Interviewer: The target is a bacterial DUF5666 domain-containing protein: MQRLTLFAAGLVLSTGALAHHGWSEYQSDKPLDLSGTIEQAGYEQPHGFVRLKTADNKTWLVVLAPPSRMESRGLAREMLKPGQRATVHGYPHRSKSDELRAENITIEGKKTELR

The starting binder is a nanobody: EVQLQESGGGLVQAGGSLRLSCAASGRTDSIAYMGWFRQAPGKEREFVAEIRWSDGITYYADSVKGRFTISRDNAKNTVYLQMNSLKPEDTAVYYCAADLTGFGTYDYWGQGTQVTVSS

Predicted structure:
């Protein structure tokens, strides 16, 4: 069930008040590519996340997909672990300068489409 | 804005087949994915399958891969779930759902159709 209002919990997405479902909060016309090392990850409803530390020492909150989508596309929980390098293609948040919603993530050469 | 109506549920013996249908109406030009979910008594609702509307690419839960097939008829704005080799553990209410963002946020749901697989 994706109609949770967990966005108020800071991890977000997808549904609630954003009622909006998150899409309008991101700059879909200005995609970014980030590469870095995962410092922290979550693999939970309503969607997973990684905190990705890039070479300039900035840490990004990268919003991923729901666990069921990640699993069905071959992105297992164990692939999202601290110390793991990742590359992400996604869309920055309109007002949060360190948040990105991922279209895909690449780990050890394996690209997973999240959208 | 999007309305979904399932049909095709029923009672079937283990090893049998059923085909579910879900007709979408309303603002269907905004649909990014259509999906099927199911909920067995006392369990959380779980993902079964989804199809990307733009190109027809499909994804499945491991528990149904190789037995179930999601497909679509673009002209009728209808998705189907062909369920083969049914098992008693497939017994559930099956829901059609629509994701308009493409990020897995299924905000539009049908009423559900019961599938019961007897041994």
């Amino acid at each position: 069930m994706q109609r949770l209002t967990l966005f108020a919990a800071g991890l977000v997405l997808s549904t609630g008040a954003l009622a909006h479902h998150g899409w309008s909060e991101y700059q879909s016309d200005k995609p970014l590519d980030l590469s870095g090392t995962i410092e922290q990850a979550g693999y939970e409803q309503p969607h997973g996340f990684v905190r990705l530390k890039t070479a300039d020492n900035k840490t990004w909150l990268v919003v991923l997909a729901p666990p069921s989508r990640m699993e069905s596309r071959g992105l297992a929980r164990e692939m999202l672990k601290p110390g793991q390098r990742a590359t992400v293609h996604g869309y920055p948040h309109r007002s949060k300068s360190d948040e990105l919603r991922a279209e895909n993530i690449t780990i050890e050469g394996k690209k997973t489409e999240l959208r | 804005e999007v309305q979904l109506q399932e049909s095709g549920g029923g009672l079937v013996q283990a090893g049998g087949s059923l085909r579910l249908s879900c007709a979408a109406s309303g603002r269907t030009d905004s649909i990014a994915y259509m999906g099927w979910f199911r909920q067995a008594p006392g369990k959380e609702r779980e993902f079964v399958a989804e199809i990307r509307w733009s190109d027809g690419i499909t994804y499945y839960a491991d528990s149904v891969k190789g037995r179930f097939t999601i497909s679509r008829d673009n002209a009728k704005n209808t998705v189907y779930l062909q369920m083969n080799s049914l098992k008693p553990e497939d017994t559930a209410v099956y829901y059609c759902a629509a994701d308009l963002t493409g990020f897995g946020t299924y905000d539009y749901w049908g009423q559900g159709t019961q599938v019961t697989v007897s041994s």

Where do they meet, numbering each chain sequentially?

Designer: At a site rich in arginine. The binder's Glu50 and Asp99 form salt bridges with target Arg69, and Glu50 also pairs with target Arg73. Tyr33 in CDR1 lies against target Arg69 and Arg115, while Phe103 in CDR3 rests on target Trp23, Arg101 and Arg115. These structures, like every gain, loss or tie in binding, are computed rather than measured.

Interviewer: Tighter or looser binding with glutamine in place of the binder's Tyr33 and lysine in place of Phe103?

Designer: Looser, by prediction, and the mutant has no reliable pose. Two aromatic contacts go and a positive charge arrives near arginines, but the mutations' effects can't be separated.

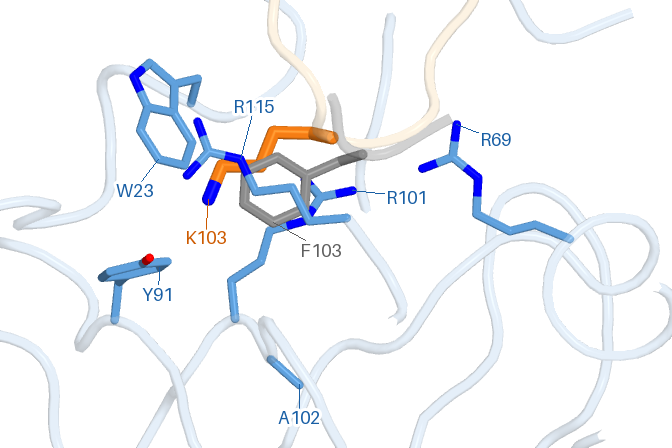
Lysine (orange) in place of Phe103 (gray), overlaid on the parent's pose, with target Trp23, Arg101 and Arg115 in blue. Each close-up shows one of several predicted models, with close polar atoms joined by dashes; a bond that most other predictions lack is treated as absent in the text.

Interviewer: Suppose aspartate were introduced in place of Tyr59. What would happen to binding?

Designer: It is predicted to improve. This CDR2 tyrosine leans on target Arg73; aspartate forms a salt bridge with it and a hydrogen bond to target Ser72. That apparently outweighs two losses as the pose shifts: binder Glu50's bridge to target Arg73 and binder Tyr33's bond to the target backbone. This mutant becomes the parent.

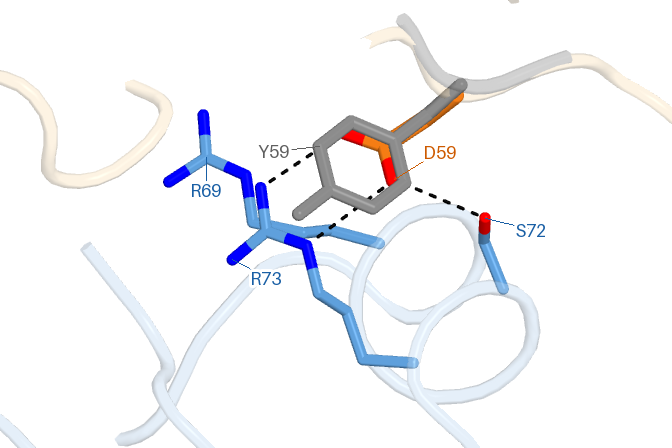
Aspartate in place of Tyr59, in the new pose, with target Ser72 and Arg73.

Interviewer: Should glutamine in place of Arg52 be avoided?

Designer: Yes, predicted binding drops. This CDR2 arginine sits near the like charge of target Arg73, but hydrogen-bonds to the backbone of target Arg115. Glutamine only grazes that residue, so the lost bond may matter more than the relieved repulsion.

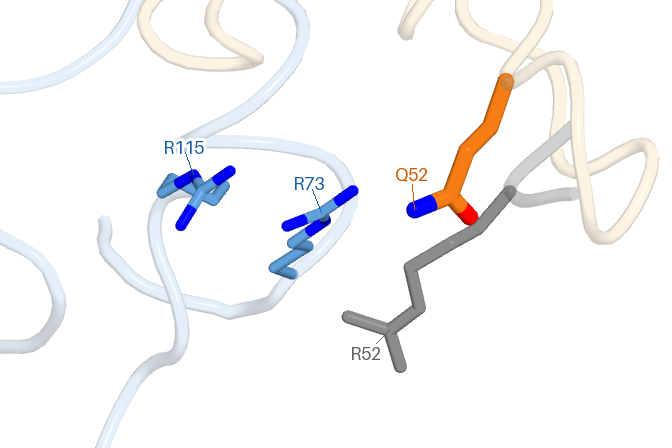
Glutamine in place of Arg52, with target Arg73 and Arg115.

Interviewer: Say whether isoleucine in place of Tyr106 raises binding.

Designer: It doesn't; it lowers predicted binding sharply and leaves the pose uncertain. This CDR3 tyrosine has no lasting target contact, so the contacts don't explain it.

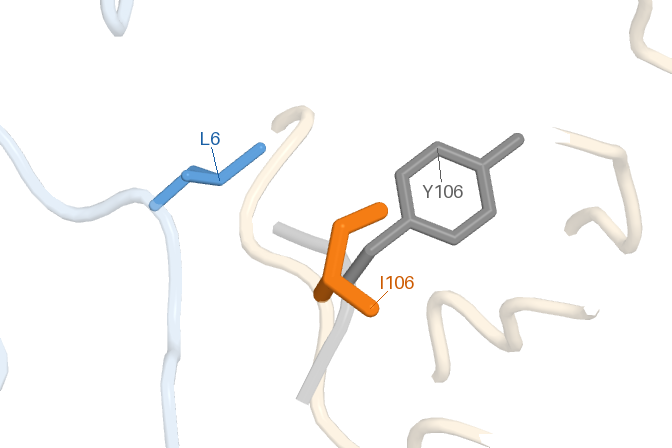
Isoleucine in place of Tyr106, overlaid on the parent's pose, with target Leu6.

Interviewer: Tighter or looser with tryptophan in place of Phe103?

Designer: Much tighter, as modelled. Phenylalanine touches target Trp23, Tyr91, Arg101 and Arg115. Tryptophan keeps these and, in a shifted pose, reaches target Ala102 and Glu103. Its broader ring probably suits the flat faces of the aromatics and arginines. This is the new parent.

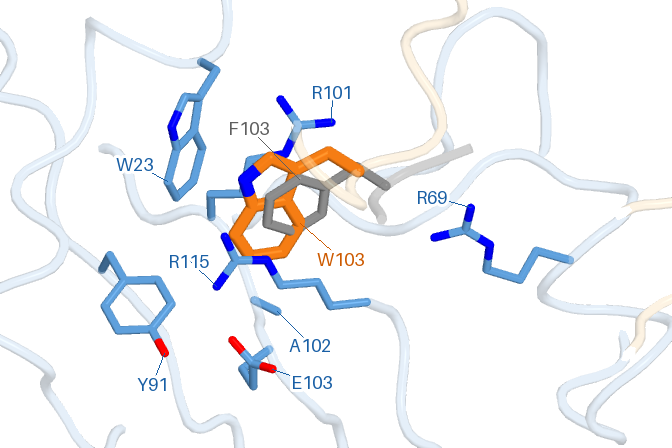
Tryptophan in place of Phe103, with target Trp23, Tyr91, Arg101, Ala102, Glu103 and Arg115.

Interviewer: Suppose the binder had aspartate in place of Thr105. What then?

Designer: Binding is expected to weaken greatly. This CDR3 threonine has no regular partner, whereas aspartate forms salt bridges with target Arg69 and Arg101 as the pose shifts. Those contacts look favorable and don't account for the loss.

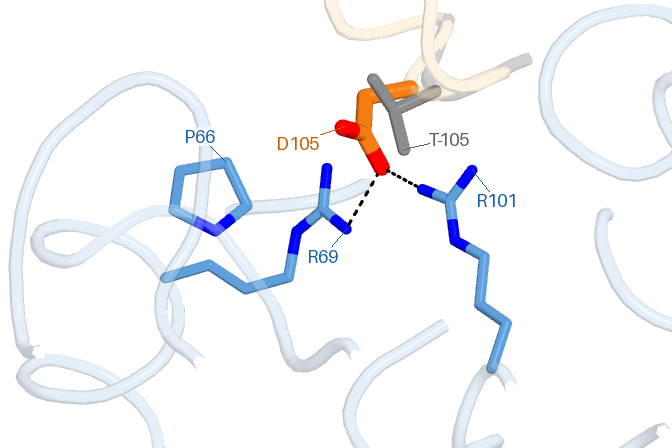
Aspartate in place of Thr105, in the new pose, with target Pro66, Arg69 and Arg101.

Interviewer: Should histidine in place of Tyr106 be avoided?

Designer: Yes, computed binding falls. Neither side chain consistently touches the target. Since isoleucine also loses here, tyrosine may support the shape of CDR3.

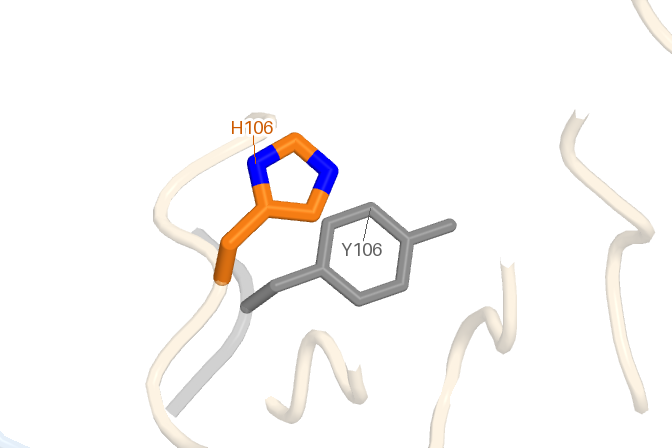
Histidine in place of Tyr106, with no target residue close enough to show.

Interviewer: Say whether glycine in place of Arg52, with serine in place of Thr105, raises binding.

Designer: It doesn't; predicted binding falls steeply. The bond from position 52 to target Arg115's backbone disappears, neither new residue holds the target, and the pose moves. Binder Trp103 gains a backbone hydrogen bond to target Arg101, apparently too little compensation. Either mutation could be responsible.

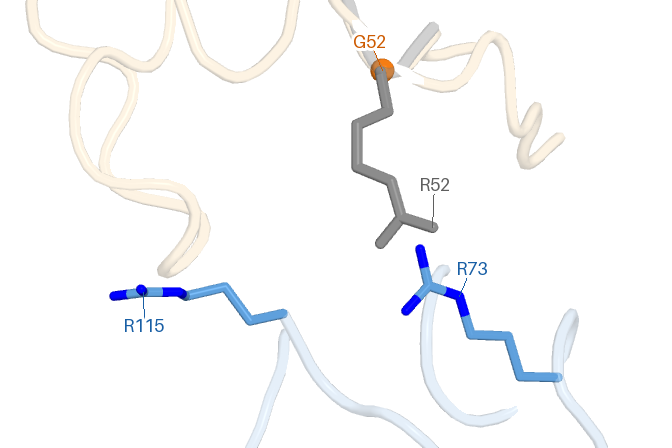
Glycine in place of Arg52, with target Arg73 and Arg115.

Interviewer: Tighter or looser with lysine in place of Tyr33?

Designer: Far looser, by prediction, with no dependable pose. Tyrosine lies against target Arg69 and Arg115, and hydrogen-bonds to target Arg73 and the Arg115 backbone. Lysine lacks both ring and hydroxyl, and those arginines probably repel it.

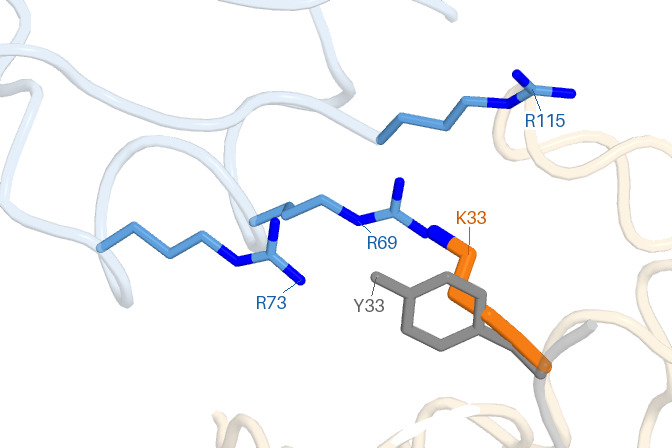
Lysine in place of Tyr33, overlaid on the parent's pose, with target Arg69, Arg73 and Arg115.

Interviewer: Suppose we had lysine in place of Thr101 and isoleucine in place of Tyr108, both in CDR3. What would happen?

Designer: Binding is predicted to weaken. Threonine's backbone hydrogen bond to target Arg115 gives way to lysine resting on target Trp23. Binder Trp103 gains a backbone bond to target Arg101 but loses touch with target Glu103. Position 108 has no stable contact either way, though it could still contribute.

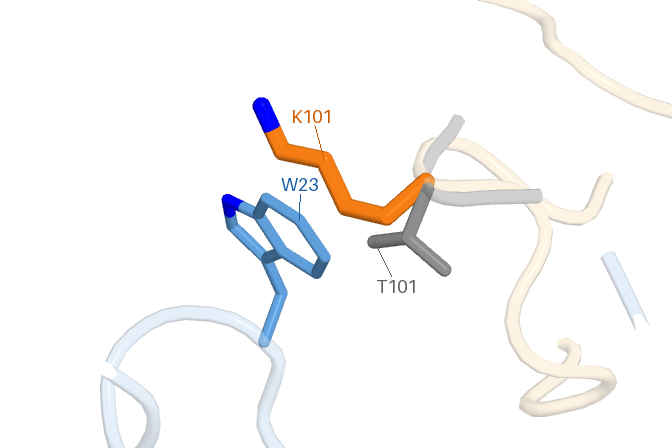
Lysine in place of Thr101, with target Trp23.

Interviewer: Should aspartate in place of Gly102 be avoided?

Designer: Yes, modelled binding drops heavily, and no convincing pose emerges. This CDR3 glycine hydrogen-bonds through its backbone to target Arg69. A side chain may crowd the site or distort the loop, even with a complementary charge.

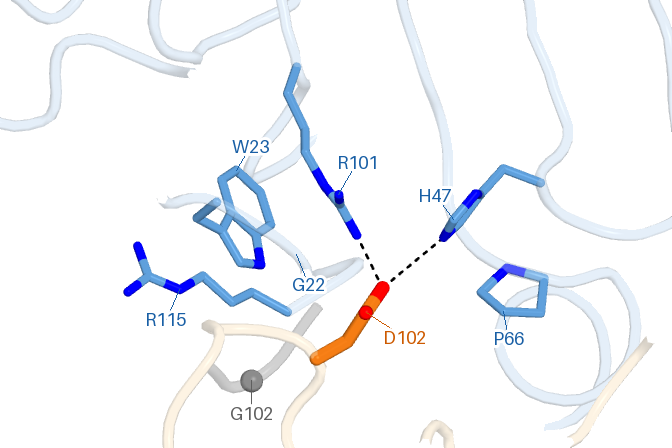
Aspartate in place of Gly102, with target Trp23, Pro66, Arg101 and Arg115.

Interviewer: Say whether leucine in place of Trp103, with glutamate in place of Asp107, raises binding.

Designer: It doesn't; predicted binding is far lower and the pose unresolved. Tryptophan has broad contacts, while Asp107 in CDR3 only brushes target Ala19 and His20. Losing the ring is a plausible cause, but this pair doesn't isolate it.

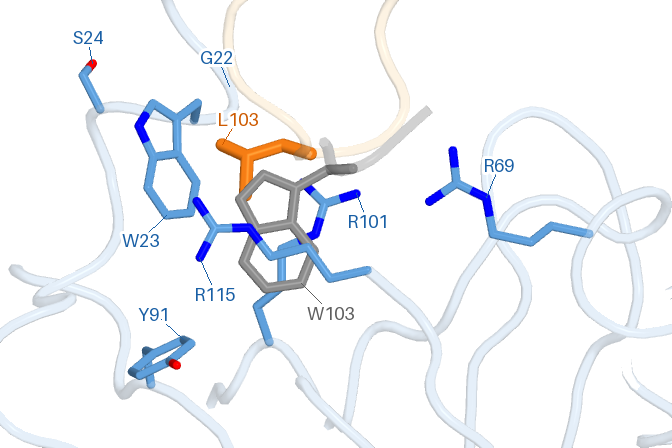
Leucine in place of Trp103, overlaid on the parent's pose, with target Trp23, Tyr91, Arg101 and Arg115.

Interviewer: Tighter or looser with tyrosine in place of Ala32 and tyrosine in place of Asp59?

Designer: Tighter, as computed. In CDR1, Tyr32 reaches target Arg115, where alanine had no steady hold. The restored Tyr59 rests on target Arg73, giving up aspartate's salt bridge and its bond to target Ser72.

The pose shifts: binder Glu50 regains its bridge to target Arg73, framework Phe47 meets target Ser72, and binder Asp62 is no longer close to the like charge of target Glu71. Binder Arg52 loses both its repulsion and its hydrogen bond. Neither mutation can take sole credit, and both pass into the parent.

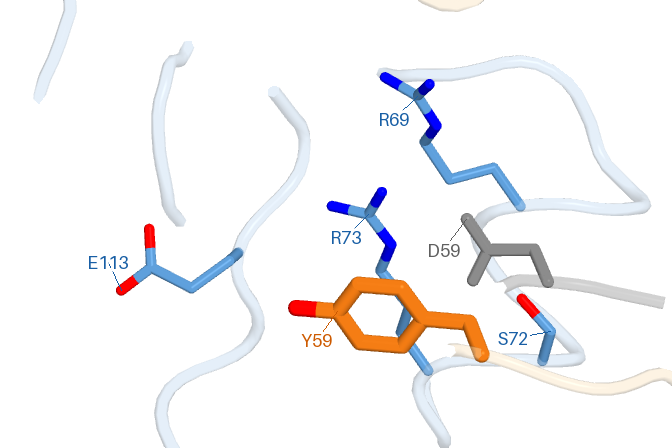
Tyrosine in place of Asp59, with target Arg69, Ser72 and Arg73.

Interviewer: Suppose valine stood in place of Trp103. What would binding do?

Designer: It is expected to weaken greatly. Valine touches target Gly22, Trp23 and Arg101 but loses target Tyr91, Ala102, Glu103 and Arg115, suggesting it is too small. Binder Tyr32 and Thr101 also let go of target Arg115, although binder Arg52 regains its bond there.

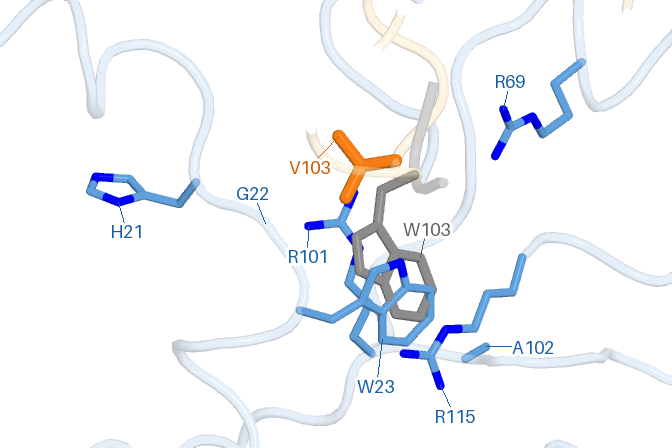
Valine in place of Trp103, with target Gly22, Trp23 and Arg101.

Interviewer: Should arginine in place of Trp103 be avoided?

Designer: Yes, predicted binding drops sharply, with no trustworthy pose. Arginine is large, but lacks the aromatic surface and is probably repelled by target Arg101 and Arg115.

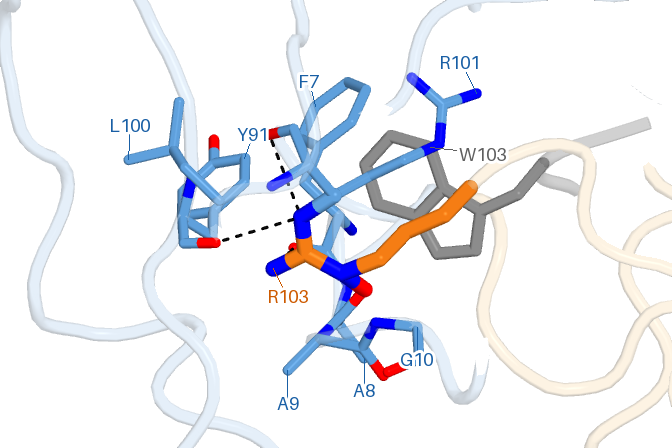
Arginine in place of Trp103, with target Phe7, Tyr91, Leu100 and Arg101.

Interviewer: Say whether leucine in place of Tyr108 raises binding.

Designer: It doesn't; computed binding is about flat. Neither residue engages the target steadily, which may explain the tolerance. The parent keeps tyrosine.

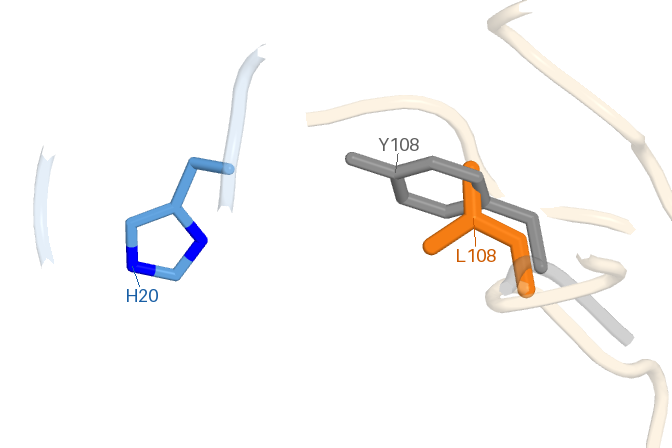
Leucine in place of Tyr108, with target His20.

Interviewer: Tighter or looser with aspartate in place of Gly102, on this parent?

Designer: Again far looser, by prediction, and without a reliable pose. Glycine's backbone still bonds to target Arg69, so the same limit on space or loop shape probably applies.

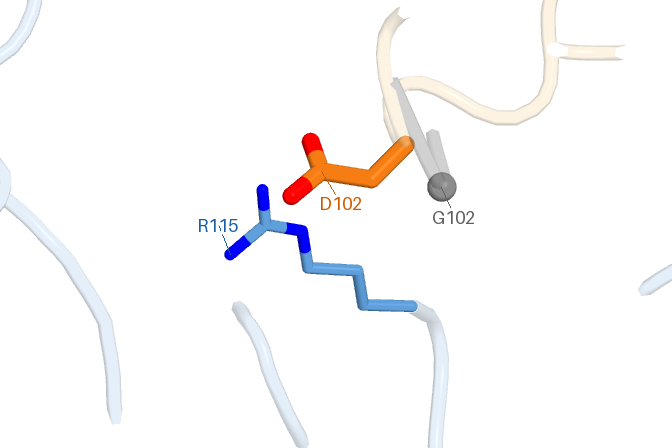
Aspartate in place of Gly102, overlaid on the parent's pose, with target Arg115.

Interviewer: Which design comes out best overall?

Designer: The one with tyrosine in place of Ala32 and tryptophan in place of Phe103, with position 59 back to tyrosine. It is predicted to bind far better than the start, through a confidently modelled interface: EVQLQESGGGLVQAGGSLRLSCAASGRTDSIYYMGWFRQAPGKEREFVAEIRWSDGITYYADSVKGRFTISRDNAKNTVYLQMNSLKPEDTAVYYCAADLTGWGTYDYWGQGTQVTVSS

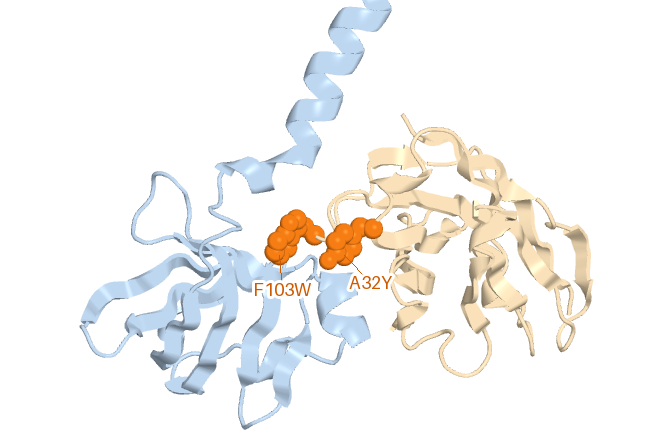
The final complex, with the target pale blue, the binder pale orange, and binder Tyr32 and Trp103 as orange spheres.

Interviewer: What does this target want from a binder?

Designer: The predictions favor aromatic rings against its arginines, supported by well-placed acids. On the binder, that means tryptophan at 103, tyrosine at 33 and the pairing of Tyr32 with Tyr59, though aspartate at 59 helps in an earlier parent. Glu50 and Asp99 supply salt bridges, while Thr101 and Gly102 offer backbone hydrogen bonds. Keeping Arg52 and Tyr106 is also favored, although neither has a steady contact in the final interface.

They disfavor smaller aliphatic residues at 103 and positive charge at 33 or 103. Nor is negative charge enough by itself: aspartate at 102 or 105 sharply lowers predicted binding, even on this arginine-rich surface.